# Side-chain swaps in a minibinder against Rhizobium peptidase P60

The target is peptidase P60 from Rhizobium, or possibly one domain of it. The binding site combines a strand surface (Lys102, Tyr117 and their neighbours), a short helix and several loops.

Target sequence: MSAAGERIVAVAETWIGTPYRHQGATRGIGCDCIGLIRGIWRELYGEEPEPVAPYAPDWAERGGEDRLLVAGIRLFGPALGVGQMQPGDLLLFRWRPDTMVKHAGILAGPSHFIHAYEQMAVTRSVLVPSWRRKIAAVHRFPTARDEGQSPASK

Starting design, a helical minibinder of 82 residues: MSEKERDKRDMLESMLENFSEEFEALLKMYLESGEAKEELEEFFKKMAKAVKNIKDEEMRKKLEEMYKKYKKAYKAAKKLLQ

Co-folded model of the target and the binder:
């Protein structure tokens, strides 16, 4: 595991137990699945990646756009192959093959990931076959060499 | 049925599937090597929290039944390894 991946996992682990809260992004207070990713990013880089508009369920229906999938590419770059995933990577999930990305987490080990799950909290889950089948994209957090550019500058 | 209601149902159905597969994987590891005891205990805390938070009565009852079944299986497994 890379040093960057170790740091990302260590940060994600400090979020375990954070209550689930729609649009929250504050460790220990509340976060949703995207808020967890935003919170980790802020802790790694000192700022959030970009302003985030409120998500409405019907937003995805207007243009057929998979907004979370697109945001992953914009912020993290091209998706990696699933076989390339390593601890510290962002996992994006869709509940069914014909739906849009609706969930996210951080790979924390060879068989575990950390995510904010609505009926629970930020928790560690086994990456069982049903979760593996739902992976829509894998992304790697930018390295320290990318820290000189603010994500907010676009 | 709205997109929001469909997404919620898909998430809850996925959660049941994930709990089933997670329990099987963890119990297998526990029985085979004595490992994963802490993960099993965390699993039950997560599952209990989900039972408490689910508003859909049908899903909550299903999860409660699964919880009881898995607790019984884990208790039996612990006796085998003592």
């Amino acid at each position: 595991m890379s040093a960057a991946g170790e740091r990302i996992v260590a940060v994600a682990e400090t979020w375990i137990g954070t209550p689930y809260r729609h649009q929250g992004a504050t460790r220990g207070i509340g976060c949703d699945c995207i808020g967890l990713i935003r919170g980790i990013w802020r802790e790694l880089y000192g700022e959030e990646p970009e302003p985030v508009a409120p998500y409405a369920p019907d937003w995805a229906e207007r243009g057929g756009e998979d907004r979370l999938l697109v945001a992953g590419i914009r912020l993290f770059g091209p998706a990696l192959g699933v076989g390339q995933m390593q601890p510290g990577d962002l996992l994006l999930f869709r509940w069914r093959p014909d739906t849009m990305v609706k969930h996210a987490g951080i790979l924390a080990g060879p068989s575990h990931f950390i995510h904010a799950y609505e009926q629970m909290a930020v928790t560690r889950s086994v990456l069982v076959p049903s979760w593996r089948r739902k992976i829509a994209a894998v992304h790697r957090f930018p390295t320290a060499r990318d820290e000189g550019q603010s994500p907010a500058s676009k | 049925m709205s997109e929001k209601e469909r997404d919620k149902r898909d998430m809850l159905e996925s959660m049941l599937e994930n709990f089933s597969e997670e329990f099987e994987a963890l119990l297998k590891m526990y029985l085979e090597s004595g490992e994963a005891k802490e993960e099993l205990e965390e699993f039950f805390k997560k599952m209990a929290k989900a039972v408490k938070n689910i508003k859909d009565e049908e899903m909550r009852k299903k999860l409660e039944e699964m919880y009881k079944k898995y607790k019984k299986a884990y208790k039996a497994a612990k006796k085998l390894l003592q």

On the target, the strands contribute Lys102, Tyr117, Met120 and Thr123 to Val126, and the short helix contributes Pro129 to Lys134. Loops supply Trp95, Arg96, Thr99, Glu118, Gln119 and Val128. The binder lays its first helix across this surface, while its second helix and the following loop reach the stretch beginning at Gln119.

All structures and binding effects described here are computed, plausible estimates rather than measurements. Each candidate is made from the incumbent, the best design so far, and compared with it.

## Ile54→Trp

With Ile54→Trp, predicted affinity falls, and the starting design remains the incumbent. Binder position 54 lies in the loop after the second helix, against the target's Gln119. Tryptophan keeps this contact, but the adjacent Asn53 no longer rests on Gln119, suggesting that the large ring crowds its neighbour.

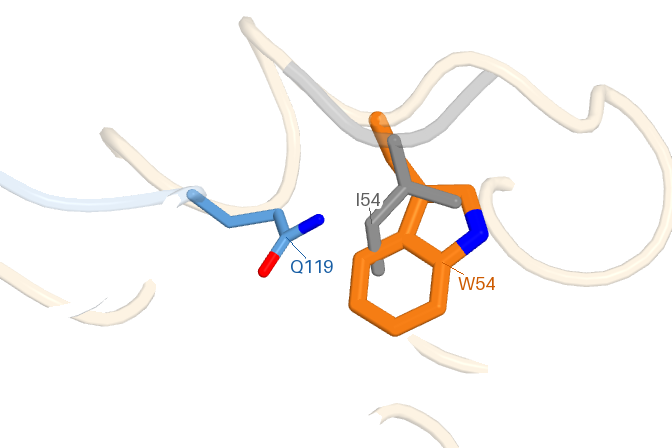
Ile54→Trp beside the target's Gln119, with the old side chain in gray, the new one in orange and target residues in blue. Dashes in these pictures mark polar contacts in a single prediction; a bond that most other predictions lack is treated as absent in the text.

## Lys8→Arg and Asn53→Ala

The candidate combining Lys8→Arg and Asn53→Ala is predicted to bind worse and is set aside. In the first helix, Lys8 forms a salt bridge with the target's Glu118, whereas arginine, despite its like charge, only grazes Gln119. In the second helix, alanine still touches Gln119 but cannot reproduce the asparagine's hydrogen bond to its backbone. Either loss could be responsible.

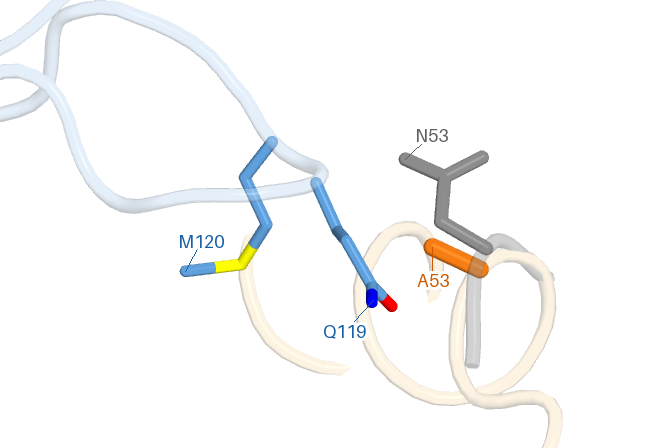
Asn53→Ala near the target's Gln119 and Met120.

## Asp10→Tyr

Asp10→Tyr raises predicted affinity and gives a new incumbent. The aspartate, in the first helix, touches the target's Trp95 and forms a salt bridge with Arg96. Tyrosine gives up the bridge and lies against Arg96 and Thr99, while the binder's Arg6 is no longer close to the similarly charged Arg96. A broad aromatic face may suit this loop better than a short acid does.

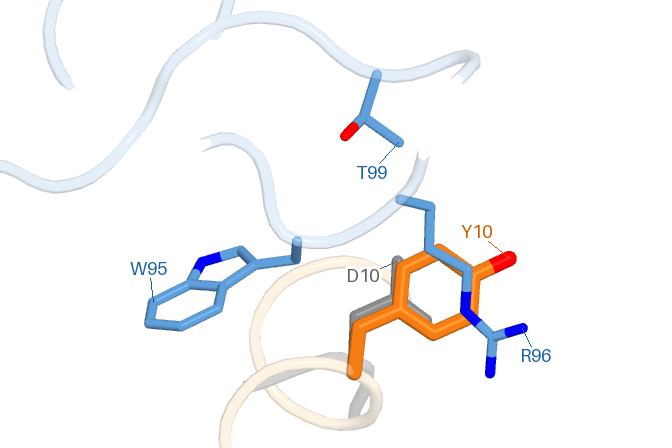
Asp10→Tyr with the target's Trp95, Arg96 and Thr99.

## Lys8→Met

Predicted affinity is lower with Lys8→Met, so lysine stays. Methionine has a similar length but no charge, and the salt bridge to the target's Glu118 becomes a faint touch on Glu118 and Gln119. The binder's Asn18 also loses a hydrogen bond to the target's Tyr117. Since arginine misses the bridge too, both the charge and the geometry of lysine probably matter.

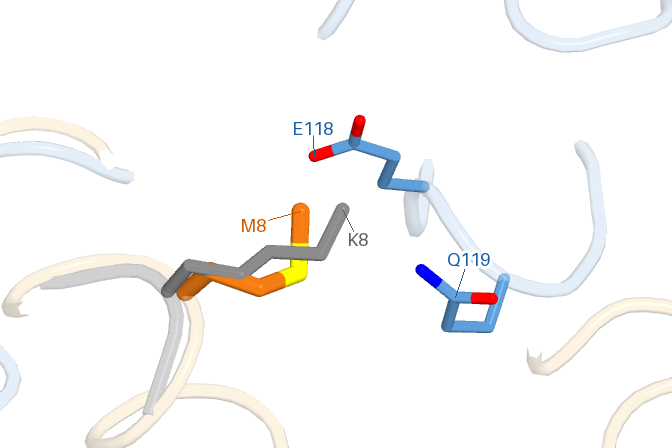
Lys8→Met near the target's Glu118 and Gln119.

## Asn18→Phe and Glu21→Ile

Together, Asn18→Phe and Glu21→Ile lower predicted affinity, and neither is kept. In the incumbent's first helix, Asn18 hydrogen-bonds to the target's Tyr117 and Ser130. Glu21 bonds to the side chain and backbone of Ser130 and pairs with Arg133.

The hydrophobic replacements cannot form these bonds, and the binder adopts a different pose. Phe18 settles among the target's Trp95, His103, His115, Tyr117, Glu118 and Trp131, while Ile21 meets Trp95, Trp131 and Lys134. The polar pair may help hold the helix in register, though their separate roles are unresolved here.

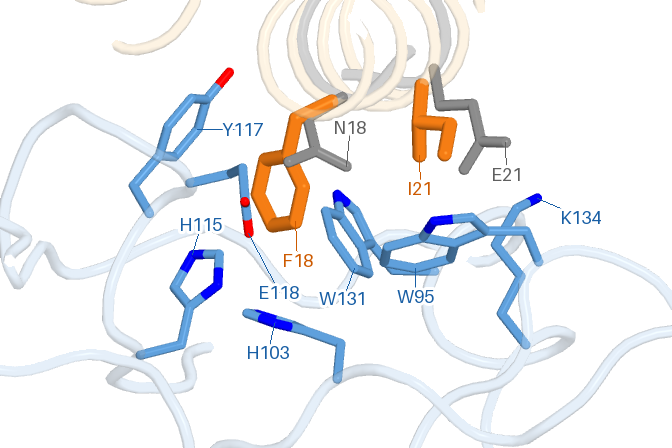
Asn18→Phe and Glu21→Ile, with the old binder laid onto the new pose, among target residues including Trp95, Tyr117, Trp131 and Lys134.

## Tyr10→Glu and Lys46→Val

Pairing Tyr10→Glu with Lys46→Val makes predicted affinity fall sharply, leaving the incumbent in place. Glutamate restores a salt bridge to the target's Arg96 but lacks the tyrosine's contact with Thr99. In the second helix, valine still touches the target's Met120 and Thr123 but cannot replace the lysine's hydrogen bond to the Arg124 backbone. The cost cannot be divided between the swaps.

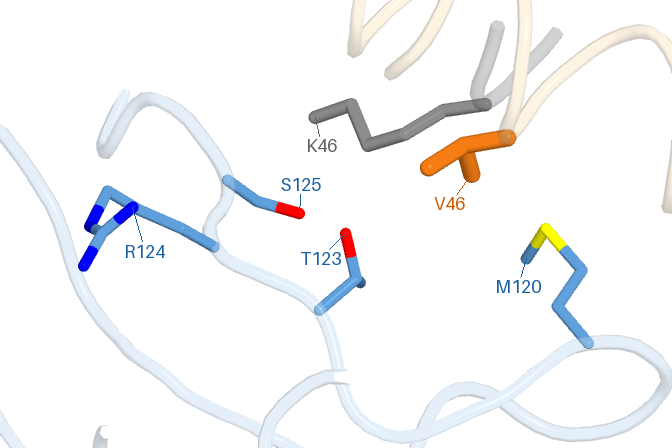
Lys46→Val beside the target's Met120, Thr123, Arg124 and Ser125.

## Asp7→Arg

The Asp7→Arg candidate is predicted to bind far worse and is dropped. Asp7, early in the first helix, forms a salt bridge with the target's Lys102. Arginine finds another partner in the target's Glu61, but places a positive charge near Lys102. The new bridge apparently does not compensate for turning an attraction into a repulsion.

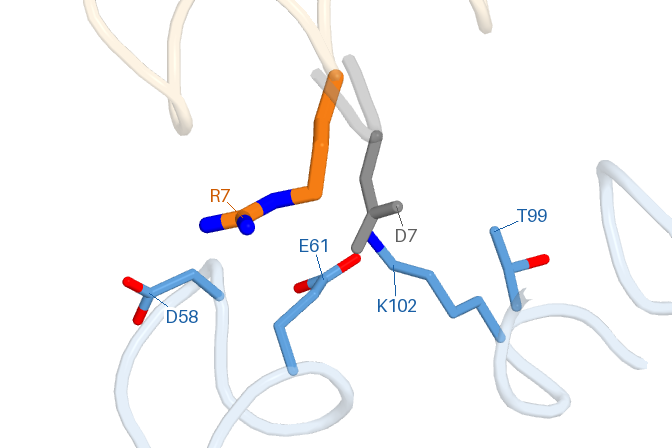
Asp7→Arg among the target's Asp58, Glu61, Thr99 and Lys102.

## Glu22→Leu

After Glu22→Leu, predicted affinity is much lower, and glutamate is retained. This first-helix residue rests on the target's Val126. Leucine reaches both Val126 and Val128, seemingly a good hydrophobic match. However, the binder's Leu26 leaves Val126, and Asn18 loses its bond to Tyr117. These shifts may contribute, but do not clearly explain so large a drop.

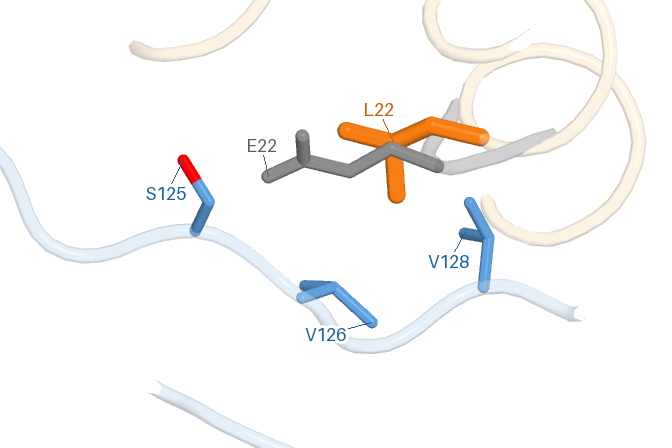
Glu22→Leu near the target's Ser125, Val126 and Val128.

## Glu21→Tyr

Glu21→Tyr brings a steep fall in predicted affinity and is not carried forward. The candidate has no reliable pose, so its contacts cannot be read. The original glutamate lies along the target's Val128 and Pro129, bonds to Ser130 and pairs with Arg133. A carboxylate suits the exposed backbone NH groups at the start of a helix, a role that tyrosine and isoleucine presumably cannot fill.

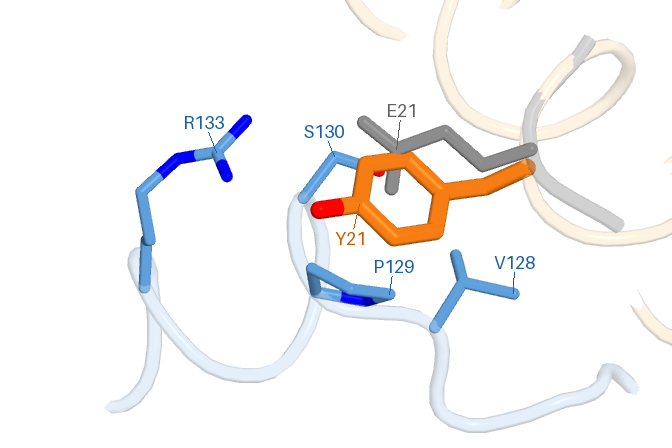
Glu21→Tyr, with the variant laid onto the earlier design's pose, beside the target's Val128, Pro129, Ser130 and Arg133.

## Ile54→Val

Predicted affinity rises with Ile54→Val, and this candidate becomes the incumbent. Valine preserves the loop's contact with the target's Gln119, and farther away the binder's Ser14 comes to rest on the target's Lys134. Given the tryptophan result, a compact side chain may let the binder seat more comfortably, although the local contacts show no clear cause.

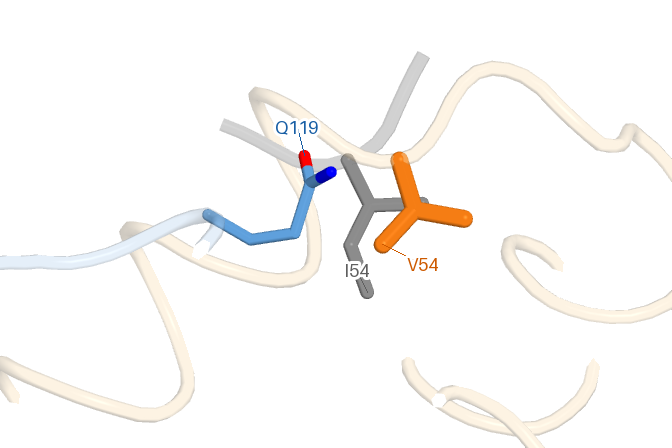
Ile54→Val beside the target's Gln119.

## Glu17→Arg

With Glu17→Arg the design is predicted to bind worse, so the incumbent stands. Glu17, in the first helix, touches the target's Ser130 and forms salt bridges with Arg133 and Lys134. Arginine loses these and brings its own positive charge close to Lys134. This basic patch appears to favor an acidic partner.

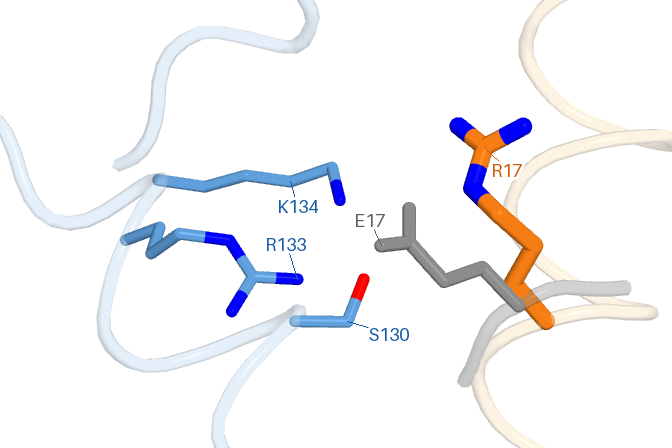
Glu17→Arg facing the target's Ser130, Arg133 and Lys134.

## Lys4→Asn

Lys4→Asn leaves predicted affinity essentially unchanged and is not adopted. Near the binder's N terminus, lysine leans on the target's Pro57, while the shorter asparagine merely brushes Asp58. This peripheral contact seems to contribute little.

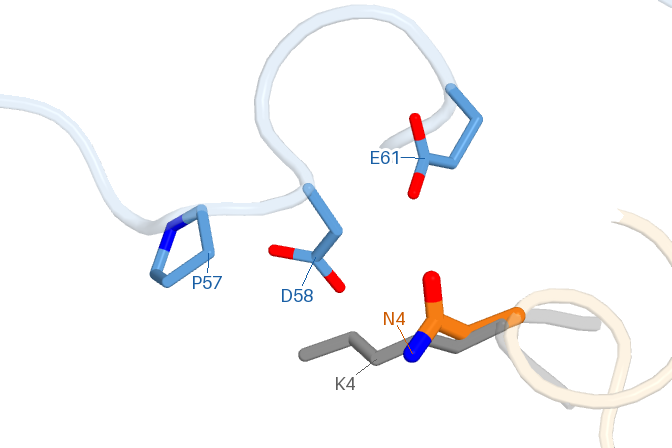
Lys4→Asn near the target's Pro57, Asp58 and Glu61.

## Ala25→Val and Ala73→Lys

For Ala25→Val with Ala73→Lys, predicted affinity is higher, and both swaps enter the incumbent. Neither alanine has a persistent target contact. Val25, in the first helix, lightly touches the target's Val126 and Val128, whereas Lys73, in the third helix, makes no stable contact. Extra hydrophobic coverage or an effect on the binder's own fold could be at work, and neither swap can be credited alone.

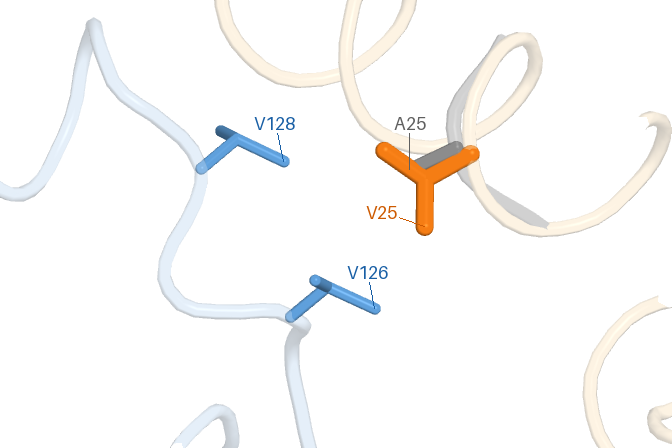
Ala25→Val near the target's Val126 and Val128.

## Glu22→Gln

Predicted affinity falls steeply with Glu22→Gln, which is discarded. Glutamine keeps the shape of glutamate and its contact with the target's Val126, but removes the charge. As with leucine, the binder's Leu26 leaves Val126, and Lys46 changes from resting on the target's Thr123 to hydrogen-bonding with it. The negative charge may help organize this corner, although no salt bridge to the target is seen.

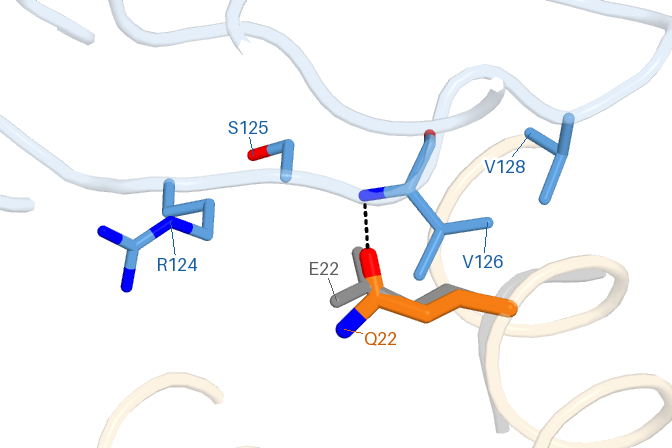
Glu22→Gln alongside the target's Arg124, Ser125, Val126 and Val128.

## Glu22→Ile

Glu22→Ile is predicted to bind much worse, and the incumbent is unchanged. No trustworthy pose emerges to show what replaces the contact with the target's Val126. Isoleucine's branched shape is less suited to a helix, but the feature it shares with leucine and glutamine is the missing charge.

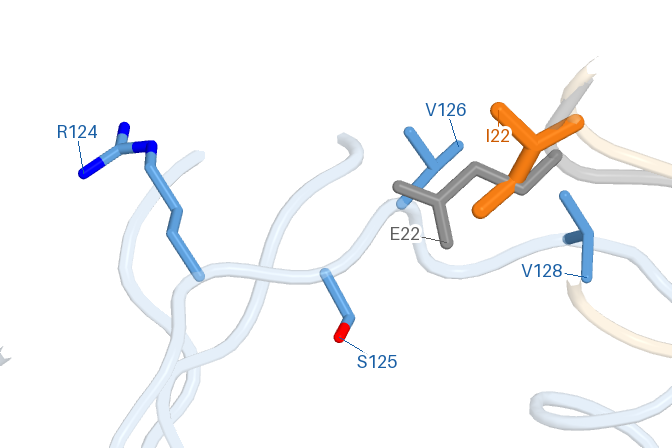
Glu22→Ile near the target's Arg124, Ser125, Val126 and Val128.

## Lys46→Glu

With Lys46→Glu, predicted affinity is far lower, and lysine remains. In the incumbent, its long chain lies across the target's Met120 and Thr123, and it hydrogen-bonds to Ser125 and the Arg124 backbone. Glutamate makes only glancing contact with Met120 and Thr123 and loses the bonds. Like the valine tried earlier, it lacks the long reach and donor group that this strand seems to require.

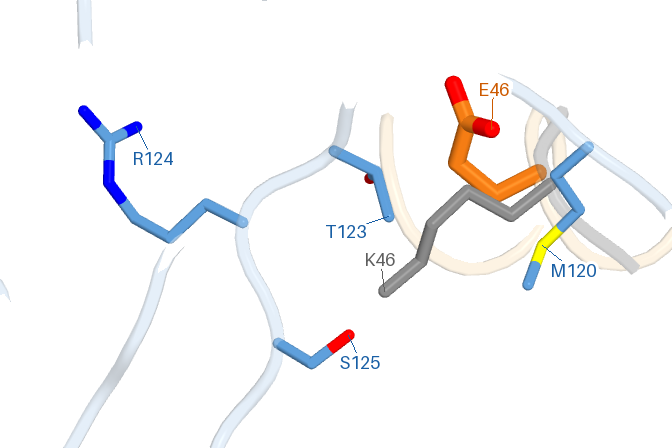
Lys46→Glu beside the target's Met120, Thr123, Arg124 and Ser125.

## Asp7→Phe and Val54→Ala

Combining Asp7→Phe and Val54→Ala greatly lowers predicted affinity, and both are rejected. Phenylalanine lies against the target's Glu61, Trp95 and Lys102 but cannot form the aspartate's salt bridge. Alanine loses steady contact with Gln119, and the binder's Lys55 replaces Lys8 as the partner of Glu118. Losing the Lys102 bridge echoes the Asp7→Arg result, but the shortened loop residue may also contribute.

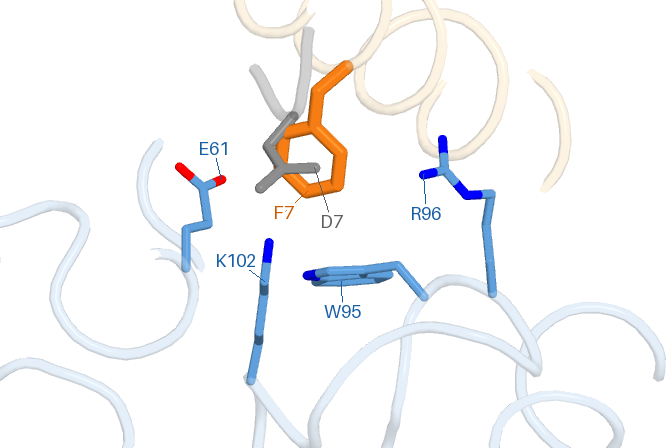
Asp7→Phe, with the old binder laid onto the new pose, among the target's Glu61, Trp95, Arg96 and Lys102.

## The resulting design

The best design carries Asp10→Tyr, Ala25→Val, Ile54→Val and Ala73→Lys. It is predicted to bind far better than the start, and its interface is modelled with confidence.

Final sequence: MSEKERDKRYMLESMLENFSEEFEVLLKMYLESGEAKEELEEFFKKMAKAVKNVKDEEMRKKLEEMYKKYKKKYKAAKKLLQ

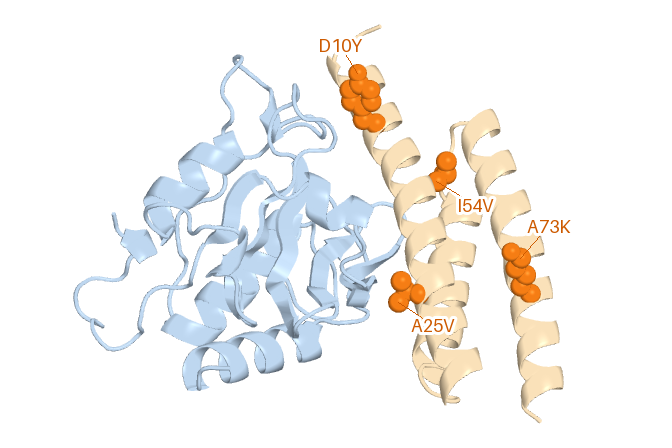
The whole final complex, with the target in pale blue, the binder in pale orange and side chains that differ from the start as orange spheres.

## What the target wants from a binder

The predictions favor a first helix with precisely placed polar groups. Binder Asp7 pairs with the target's Lys102, Lys8 with Glu118, and Glu17 and Glu21 with the basic patch of Arg133 and Lys134. Glu21 and Asn18 also hydrogen-bond to Ser130, though Asn18 is never varied alone. Glutamate is strongly preferred at binder position 22, for reasons the contacts leave open, and the second helix benefits from Lys46 reaching the Arg124 backbone.

Around these anchors, the predictions favor tyrosine at binder position 10, against Arg96, and a compact valine at 54, against Gln119. Val25 and Lys73 are supported only as a pair, and position 4 appears tolerant. The changes to avoid are charge reversals at 7, 17 and 46, loss of the acid at 21 or 22, a bulky ring at 54, and trading the polar anchors for hydrophobic contact.